# Designing a nanobody against a putative Se/S carrier protein-like domain

The target is a putative Se/S carrier protein-like domain-containing protein from Clostridiaceae.

Target sequence: MSSTTFSIVAFTSTHDAIRSETEIKREGIACRLIPTPPEVSAGCGLALRIAPEDEEAVRQILARCEVAGAYYSLTRDGSERRVERRDC

Starting nanobody, numbered sequentially along the chain: QVQLQESGGGLVQPGGSLRLSCAASGRLSSTDLSSWFRQAPGKEREFVAVAIWSDGRQFYADSVQGRFTVSRDDAKNTVYLQMNSLKPEDTAVYYCAILVIRSRRSAVEYWGQGTQVTVSS

The predicted pose of the binder on its target:
Amino acid sequence: MSSTTFSIVAFTSTHDAIRSETEIKREGIACRLIPTPPEVSAGCGLALRIAPEDEEAVRQILARCEVAGAYYSLTRDGSERRVERRDC
Amino acid sequence: QVQLQESGGGLVQPGGSLRLSCAASGRLSSTDLSSWFRQAPGKEREFVAVAIWSDGRQFYADSVQGRFTVSRDDAKNTVYLQMNSLKPEDTAVYYCAILVIRSRRSAVEYWGQGTQVTVSS
Repeated sequence: MSSTTFSIVAFTSTHDAIRSETEIKREGIACRLIPTPPEVSAGCGLALRIAPEDEEAVRQILARCEVAGAYYSLTRDGSERRVERRDC
Repeated sequence: QVQLQESGGGLVQPGGSLRLSCAASGRLSSTDLSSWFRQAPGKEREFVAVAIWSDGRQFYADSVQGRFTVSRDDAKNTVYLQMNSLKPEDTAVYYCAILVIRSRRSAVEYWGQGTQVTVSS
């Protein structure tokens, strides 16, 4: 009956992934490093999972820190996973 | 000048084990993060594993979870990848990378030259 959706931020460098987690948490926003989902192009191997409602704040924080990221949605619906690239 | 060199690769039968080593030839000021990647012929480089030494978290690709383990020996400045229950799809050149964080905005990433792992009966 239920599905769960997360925002995923992918990075080109491991340093950016770690630095982003630190800066986002400093702003009081929950986030978690995860292995980059296989549906996302290969990069540094680490991504951030965040709540969809926090994505806009995260975009602003990372812009101020000069960290580039690619944003995706990850939806789990029963046994299915769907990953979609997000435009702004 | 720091150079990384992987070793421990070779030919192994399915179900076998190998331990890869990644040794630095020069002096590292720190080792903040260590990672392993692999590349099979004709394919893009693939993430295998990463360890964040400052907080002890480790992350693995789904394809290797439960079979591969990253560790290090601080006295030898050496990072290891223990590979168990090897499968033919693990065949690739394996690369280690070490990240040294210099400041909030600056880090240096060192890469090894790679070591071949071949899993074949």

All structures and binding outcomes here are computed, not measured.

## L33Y + I52V + R105V

The binder's L33 (CDR1) rests against target T14 and I18, its I52 (CDR2) also meets I18, and its R105 (CDR3) sits near the like-charged target R19.

Computationally, this mutant binds far less favorably than the starting design, which remains the current lead. It has no reliable placement on the target. Changing both side chains around I18 may spoil the fit, but the three substitutions cannot be separated.

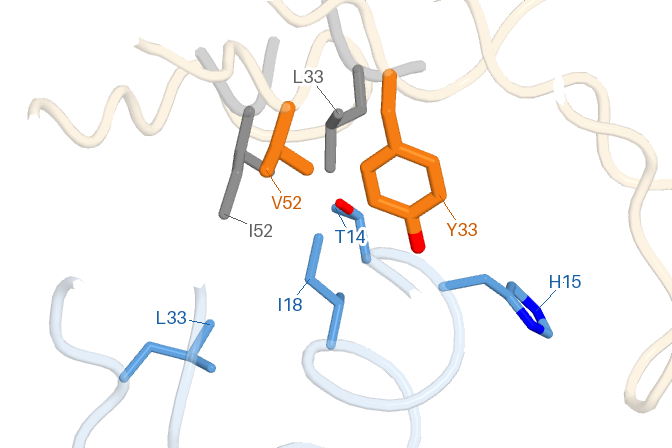
L33Y and I52V near target T14, H15, I18 and L33, with old side chains gray, new ones orange and target residues blue. These views use one predicted model apiece and draw its polar contacts as dashes; the text follows the consensus of the predictions, so the two can differ.

## R57I

In CDR2, R57 forms a salt bridge with E21 on a target helix, close to the target's positive K25.

The R57I variant is predicted to bind much less strongly, and the model cannot settle on a pose. Isoleucine has no charge to pair with E21, suggesting that the salt bridge is worth more than any relief from repulsion by K25.

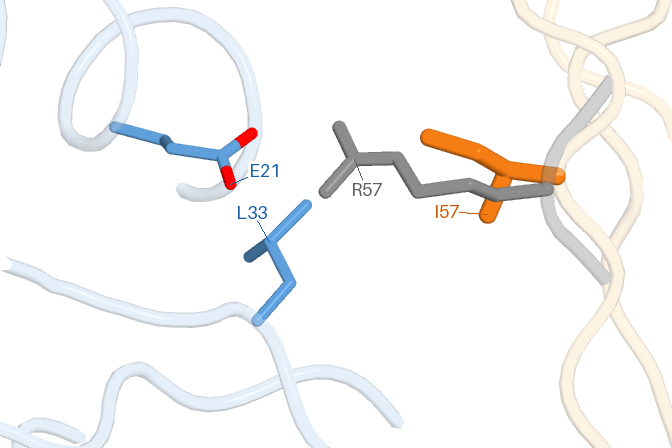
R57I, laid onto the lead's pose, near target E21 and L33.

## I101S + R104D

Both positions are in CDR3. I101 lies against target H15, while R104 pairs with target E23 near the like-charged R26.

Next to the current lead, this variant is predicted to bind worse, with an uncertain pose. Serine offers H15 less surface and aspartate could repel E23, so either might be responsible.

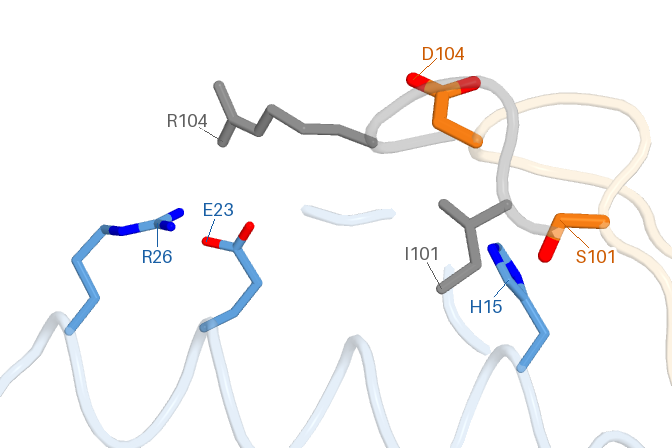
R104D and I101S with target H15, E23 and R26.

## R57Y

The binder's R57, the partner of target E21, now becomes tyrosine.

With R57Y in place, the binder appears in the model to fall far short of the lead, and no dependable pose emerges. Tyrosine is large and can donate a hydrogen bond, so its failure to stand in for arginine points to charge as the likely requirement.

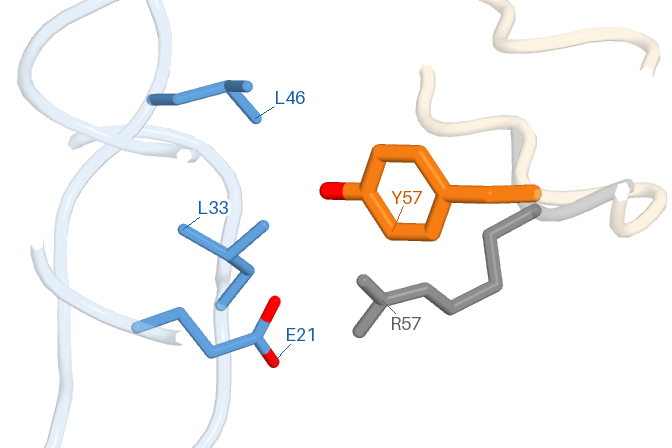
R57Y, laid onto the lead's pose, near target E21, L33 and L46.

## L33P

Proline replaces the CDR1 leucine that touches target T14 and I18.

Per the model, binding moves upward, and L33P becomes the current lead. P33 keeps the I18 contact, while the binder's L99 picks up T14. A compact residue that restricts the backbone may let the neighboring loops sit better against this helix.

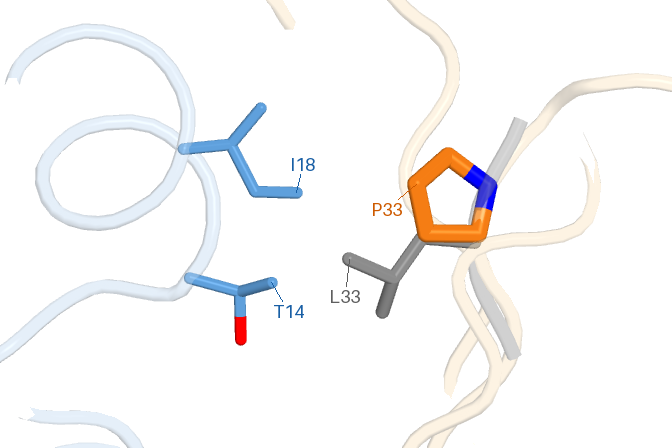
L33P beside target T14 and I18.

## R57L + R104Y + S106L

The binder's R57 and R104 form salt bridges with target E21 and E23, respectively. Its S106, in CDR3, only grazes target H15.

Computationally, this mutant compares very unfavorably with the lead and cannot be placed with confidence. Given the earlier substitutions at 57, losing that arginine could explain the whole drop, so we learn little about the other two.

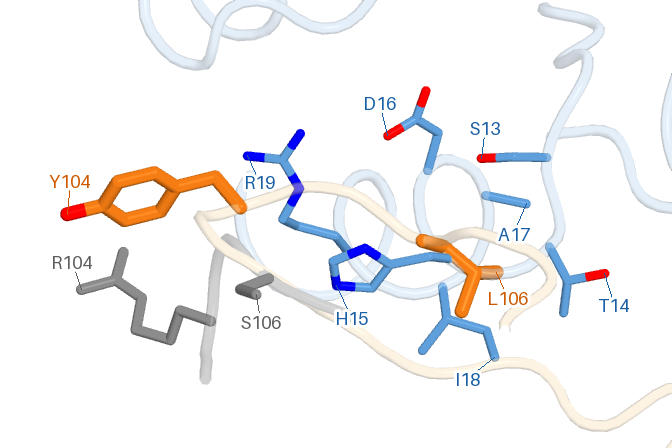
R104Y and S106L, laid onto the lead's pose, beside target S13 through R19.

## F59Y + R104Y + S106E

F59 in CDR2 covers a hydrophobic patch on the target's strands, made of L33, I34, P35 and L46. The binder's R104 pairs with target E23, and its S106 skims H15.

This variant is predicted to bind less strongly than the lead. Y59 keeps the patch, and E106 still just brushes H15. Y104 lies against target R19 and E23, hydrogen-bonding to E23 and making a backbone hydrogen bond with H15. The binder's R105 gains a salt bridge to target E66, but framework residues F37 and F47 lose contact with target C44. That loss may outweigh the gains, though its cause is unclear.

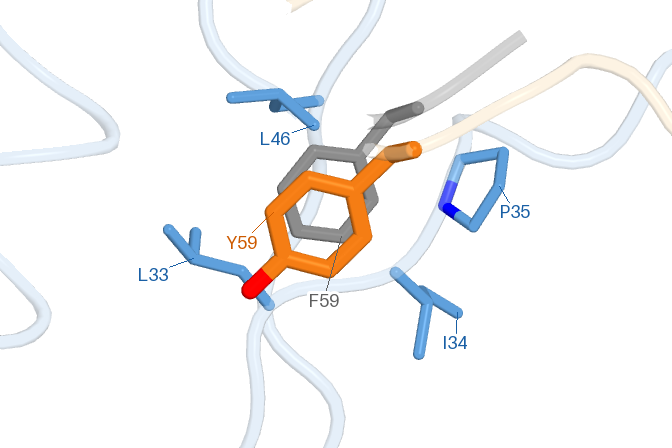
F59Y over target L33, I34, P35 and L46.

## R105L

The binder's R105 sits close to target R19, one positive charge beside another.

Next to the lead, R105L is predicted to bind about equally well, and it is not kept. Leucine settles against R19 and removes the charge pairing. Perhaps the repulsion is mild, or arginine offers something that offsets it.

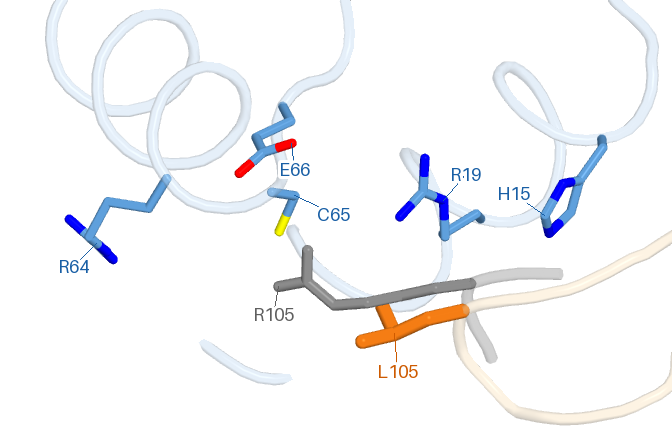
R105L among target H15, R19, R64, C65 and E66.

## I52L + A107S

The binder's I52 touches target I18, and its A107, in CDR3, rests against target H15.

With both substitutions in place, the modelled binder appears to outbind the lead and takes its place. L52 keeps the I18 contact, while S107 stays against H15 and adds a hydrogen bond to it. The binder's I101 now meets H15 too, and R105 pairs with target E66. A small hydroxyl plausibly suits the histidine, but the reshaped hydrophobic side chain may contribute as well.

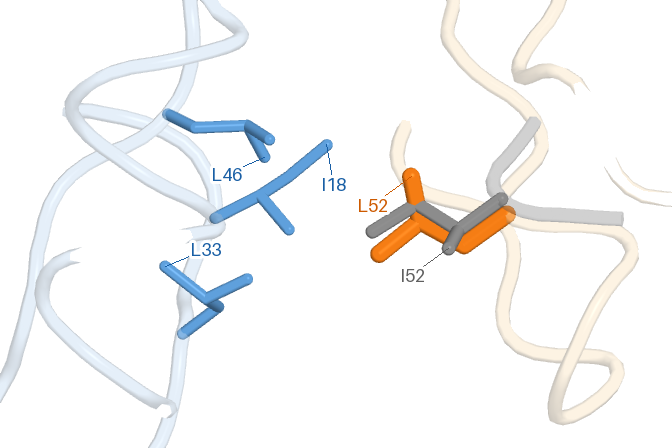
I52L with target I18, L33 and L46.

## L28I

L28, in the binder's CDR1, has no lasting contact with the target.

Per the model, binding moves neither up nor down, so the lead stands. Isoleucine makes no lasting contact either, and a conservative swap away from the interface has little to act on.

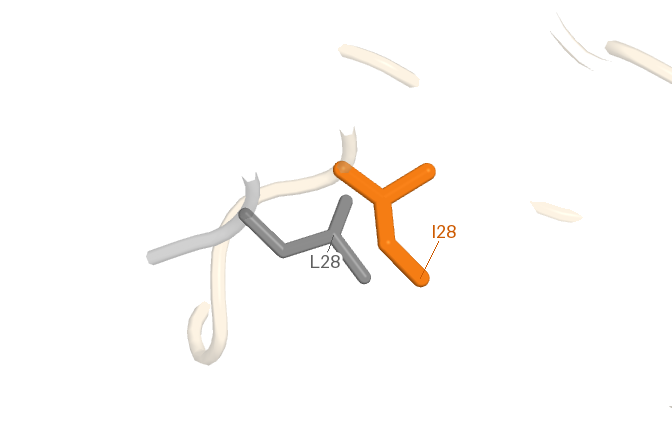
L28I, with no target residue close enough to show.

## L99T + R104Y + E109R

All three positions lie in CDR3. L99 contacts target T14 and H15, R104 pairs with E23 near R26, and E109 brushes T14.

Computationally, this mutant binds favorably compared with the lead, and all three substitutions carry forward. T99 only skims T14 and H15, and R109 lightly touches target T12, T14 and C44. Y104 lies along R19, hydrogen-bonds to E23 and makes backbone hydrogen bonds with H15 and R19.

Elsewhere, the binder's P33 reaches target T14, L52 reaches L46, and R105 hydrogen-bonds to the backbone of C65. The gain may reflect a closer fit across the site. Tyrosine also appeared at 104 in two mutants predicted to be weaker, so it cannot simply take the credit.

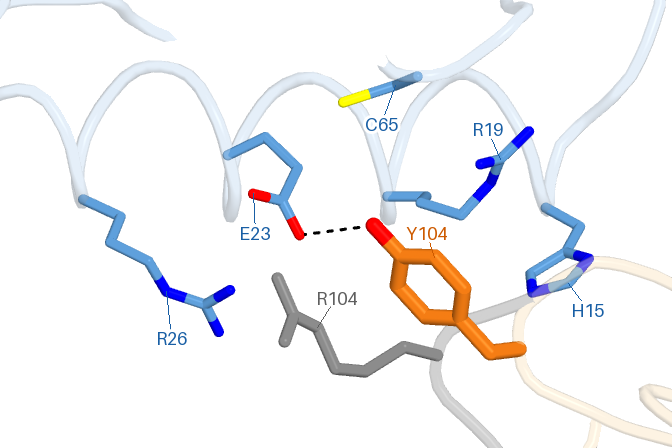
R104Y with target H15, R19, E23, R26 and C65.

## S106R

The binder's S106 makes only glancing contact with target H15.

The S106R variant is expected to bind about as strongly as the lead and is not adopted. Arginine also just grazes H15, suggesting that this side chain points largely away from the target.

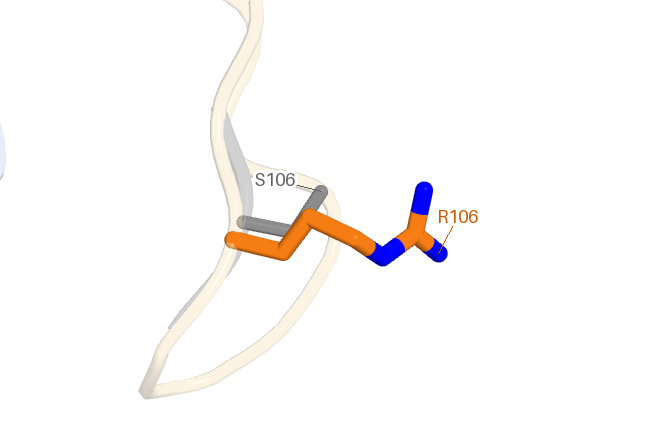
S106R, with no target residue close enough to show.

## R57T + S103T + S107N

The binder's R57 pairs with target E21. In CDR3, S103 brushes target H15, while S107 sits against it and forms a hydrogen bond.

Next to the lead, this variant is predicted to bind far worse, with no trustworthy pose. Threonine cannot replace the charge at 57, which may be explanation enough. Asparagine could also crowd H15.

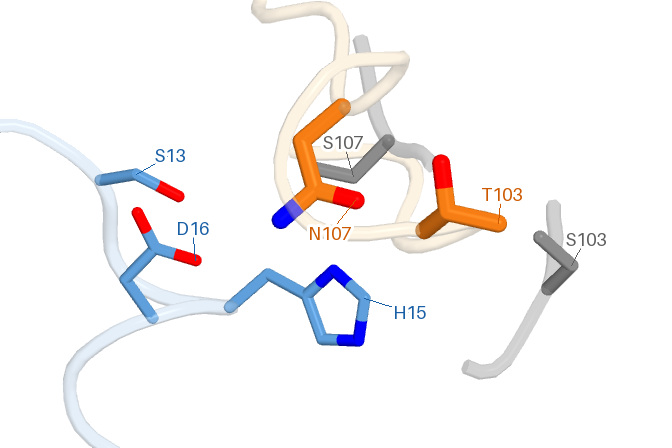
S107N and S103T, laid onto the lead's pose, near target S13, H15 and D16.

## F59V + I101Y

The binder's F59 spans target L33, I34, P35 and L46, and its I101 leans on target H15.

With this pair in place, the binder appears in the model to underperform the lead by a wide margin. V59 reaches only P35 and L46, and the binder's L52 loses its contact with L46. Y101 still meets H15. Reduced coverage of the hydrophobic patch is the likelier cause, though the tyrosine may share the blame.

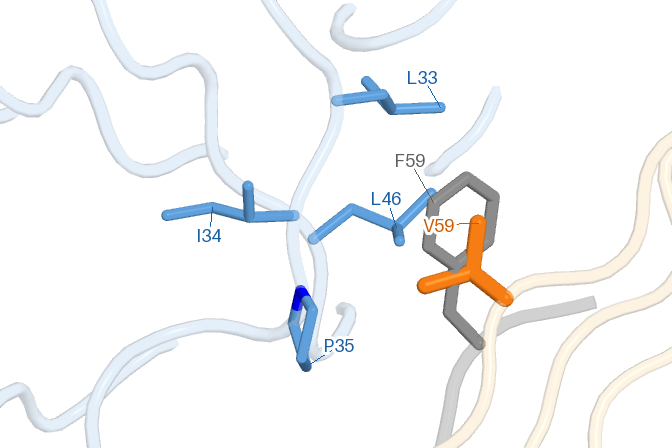
F59V over target L33, I34, P35 and L46.

## L52M + I101T

The binder's L52 bridges target I18 and L46, while its I101 touches target H15.

Per the model, binding moves sharply downward and the pose becomes uncertain. Flexible methionine may fill the space between helix and strand less well, or threonine may give H15 too little hydrophobic surface. Neither is tested alone.

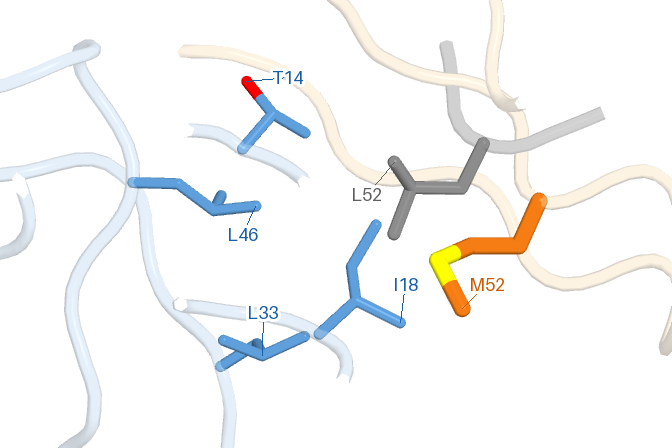
L52M with target T14, I18, L33 and L46.

## F59R + S103H + S107T

The binder's F59 covers the target's strand patch. Its S103 skims target H15, and its S107 hydrogen-bonds to that histidine.

Computationally, this mutant binds much less favorably than the lead, and in a different pose. R59 leaves the patch to touch target I18 and pair with E21, near K25. H103 has no steady partner, and T107 meets target G43. A charged residue probably suits the hydrophobic patch poorly, although all three substitutions could drive the shift.

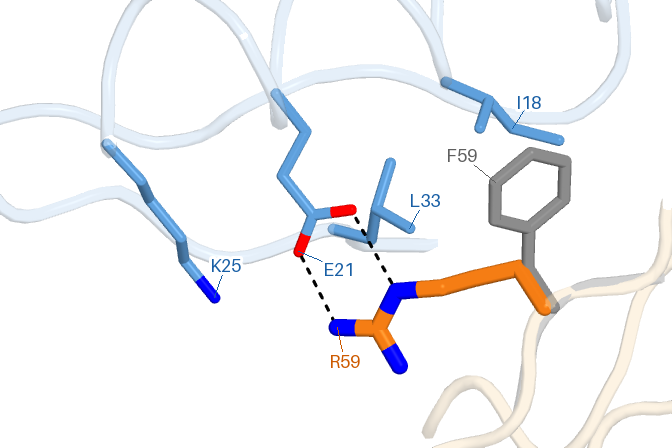
F59R with target I18, E21, K25 and L33, the old binder laid onto the new pose.

## Q58T + Y104R

Q58, in CDR2, has no steady target contact. The binder's Y104 lies along target R19 and has hydrogen bonds with H15, R19 and E23.

This variant is predicted to bind about as strongly as the lead, which stays. T58 is likewise out of contact. R104 keeps only the backbone hydrogen bond with H15, and the binder's R105 loses its bond to target C65. The contacts do not explain the tie, but it suggests that tyrosine at 104 is not essential.

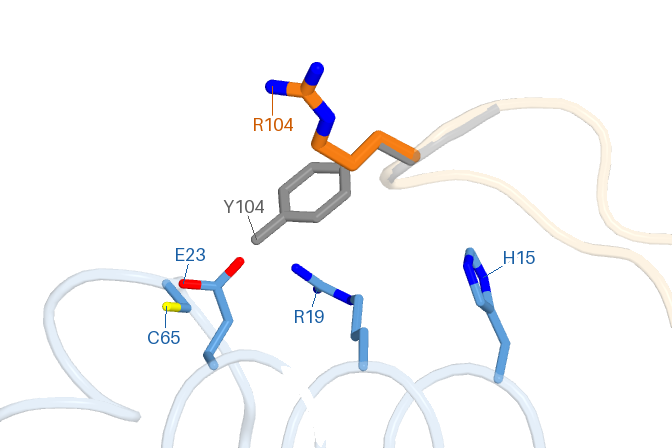
Y104R with target H15, R19, E23 and C65.

## R57D + I101F + S107N

The binder's R57 pairs with target E21, while its I101 and S107 both contact target H15.

Next to the lead, this variant is predicted to bind far worse and has no reliable pose. Aspartate would put a negative charge beside E21, a likely penalty, and two larger side chains may also crowd H15.

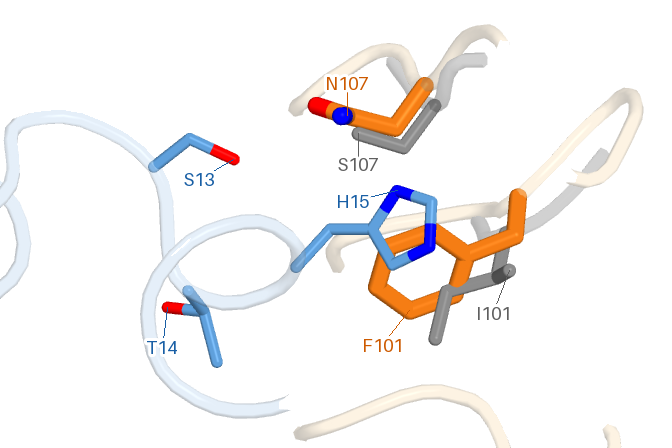
S107N and I101F, laid onto the lead's pose, near target S13, T14 and H15.

## What this target wants

The best design carries L33P + I52L + L99T + R104Y + A107S + E109R. It is predicted to bind far better than the start, with a confidently modelled interface.

Final sequence: QVQLQESGGGLVQPGGSLRLSCAASGRLSSTDPSSWFRQAPGKEREFVAVALWSDGRQFYADSVQGRFTVSRDDAKNTVYLQMNSLKPEDTAVYYCAITVIRSYRSSVRYWGQGTQVTVSS

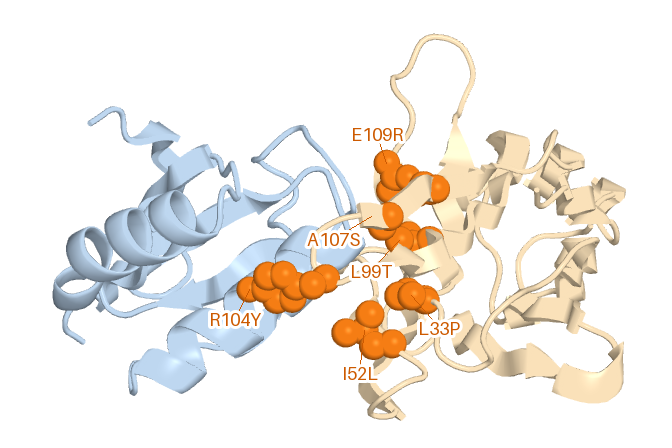
The final complex, with the target pale blue, the binder pale orange and side chains that differ from the start as orange spheres.

The predictions favor two anchors in the binder's CDR2: arginine at 57 to pair with target E21, and phenylalanine at 59 to cover target L33, I34, P35 and L46. Around them, the binder's L52 spans I18 and L46, V50 meets L46, and framework F37 and F47 rest on the target's C44 and G45.

Along the target's T14 to E23 stretch, the model favors a compact proline at binder position 33, with a hydrophobic isoleucine at 101 and a small, hydrogen-bonding serine at 107 against H15. The evidence for the last two comes only from combined substitutions. Binder positions 104 and 105 add contacts but seem more forgiving, as do the peripheral 28, 58 and 106.

Above all, the predictions argue against removing the positive charge at 57. They also caution, less directly, against small or charged residues at 59 and against replacing I101 or enlarging S107.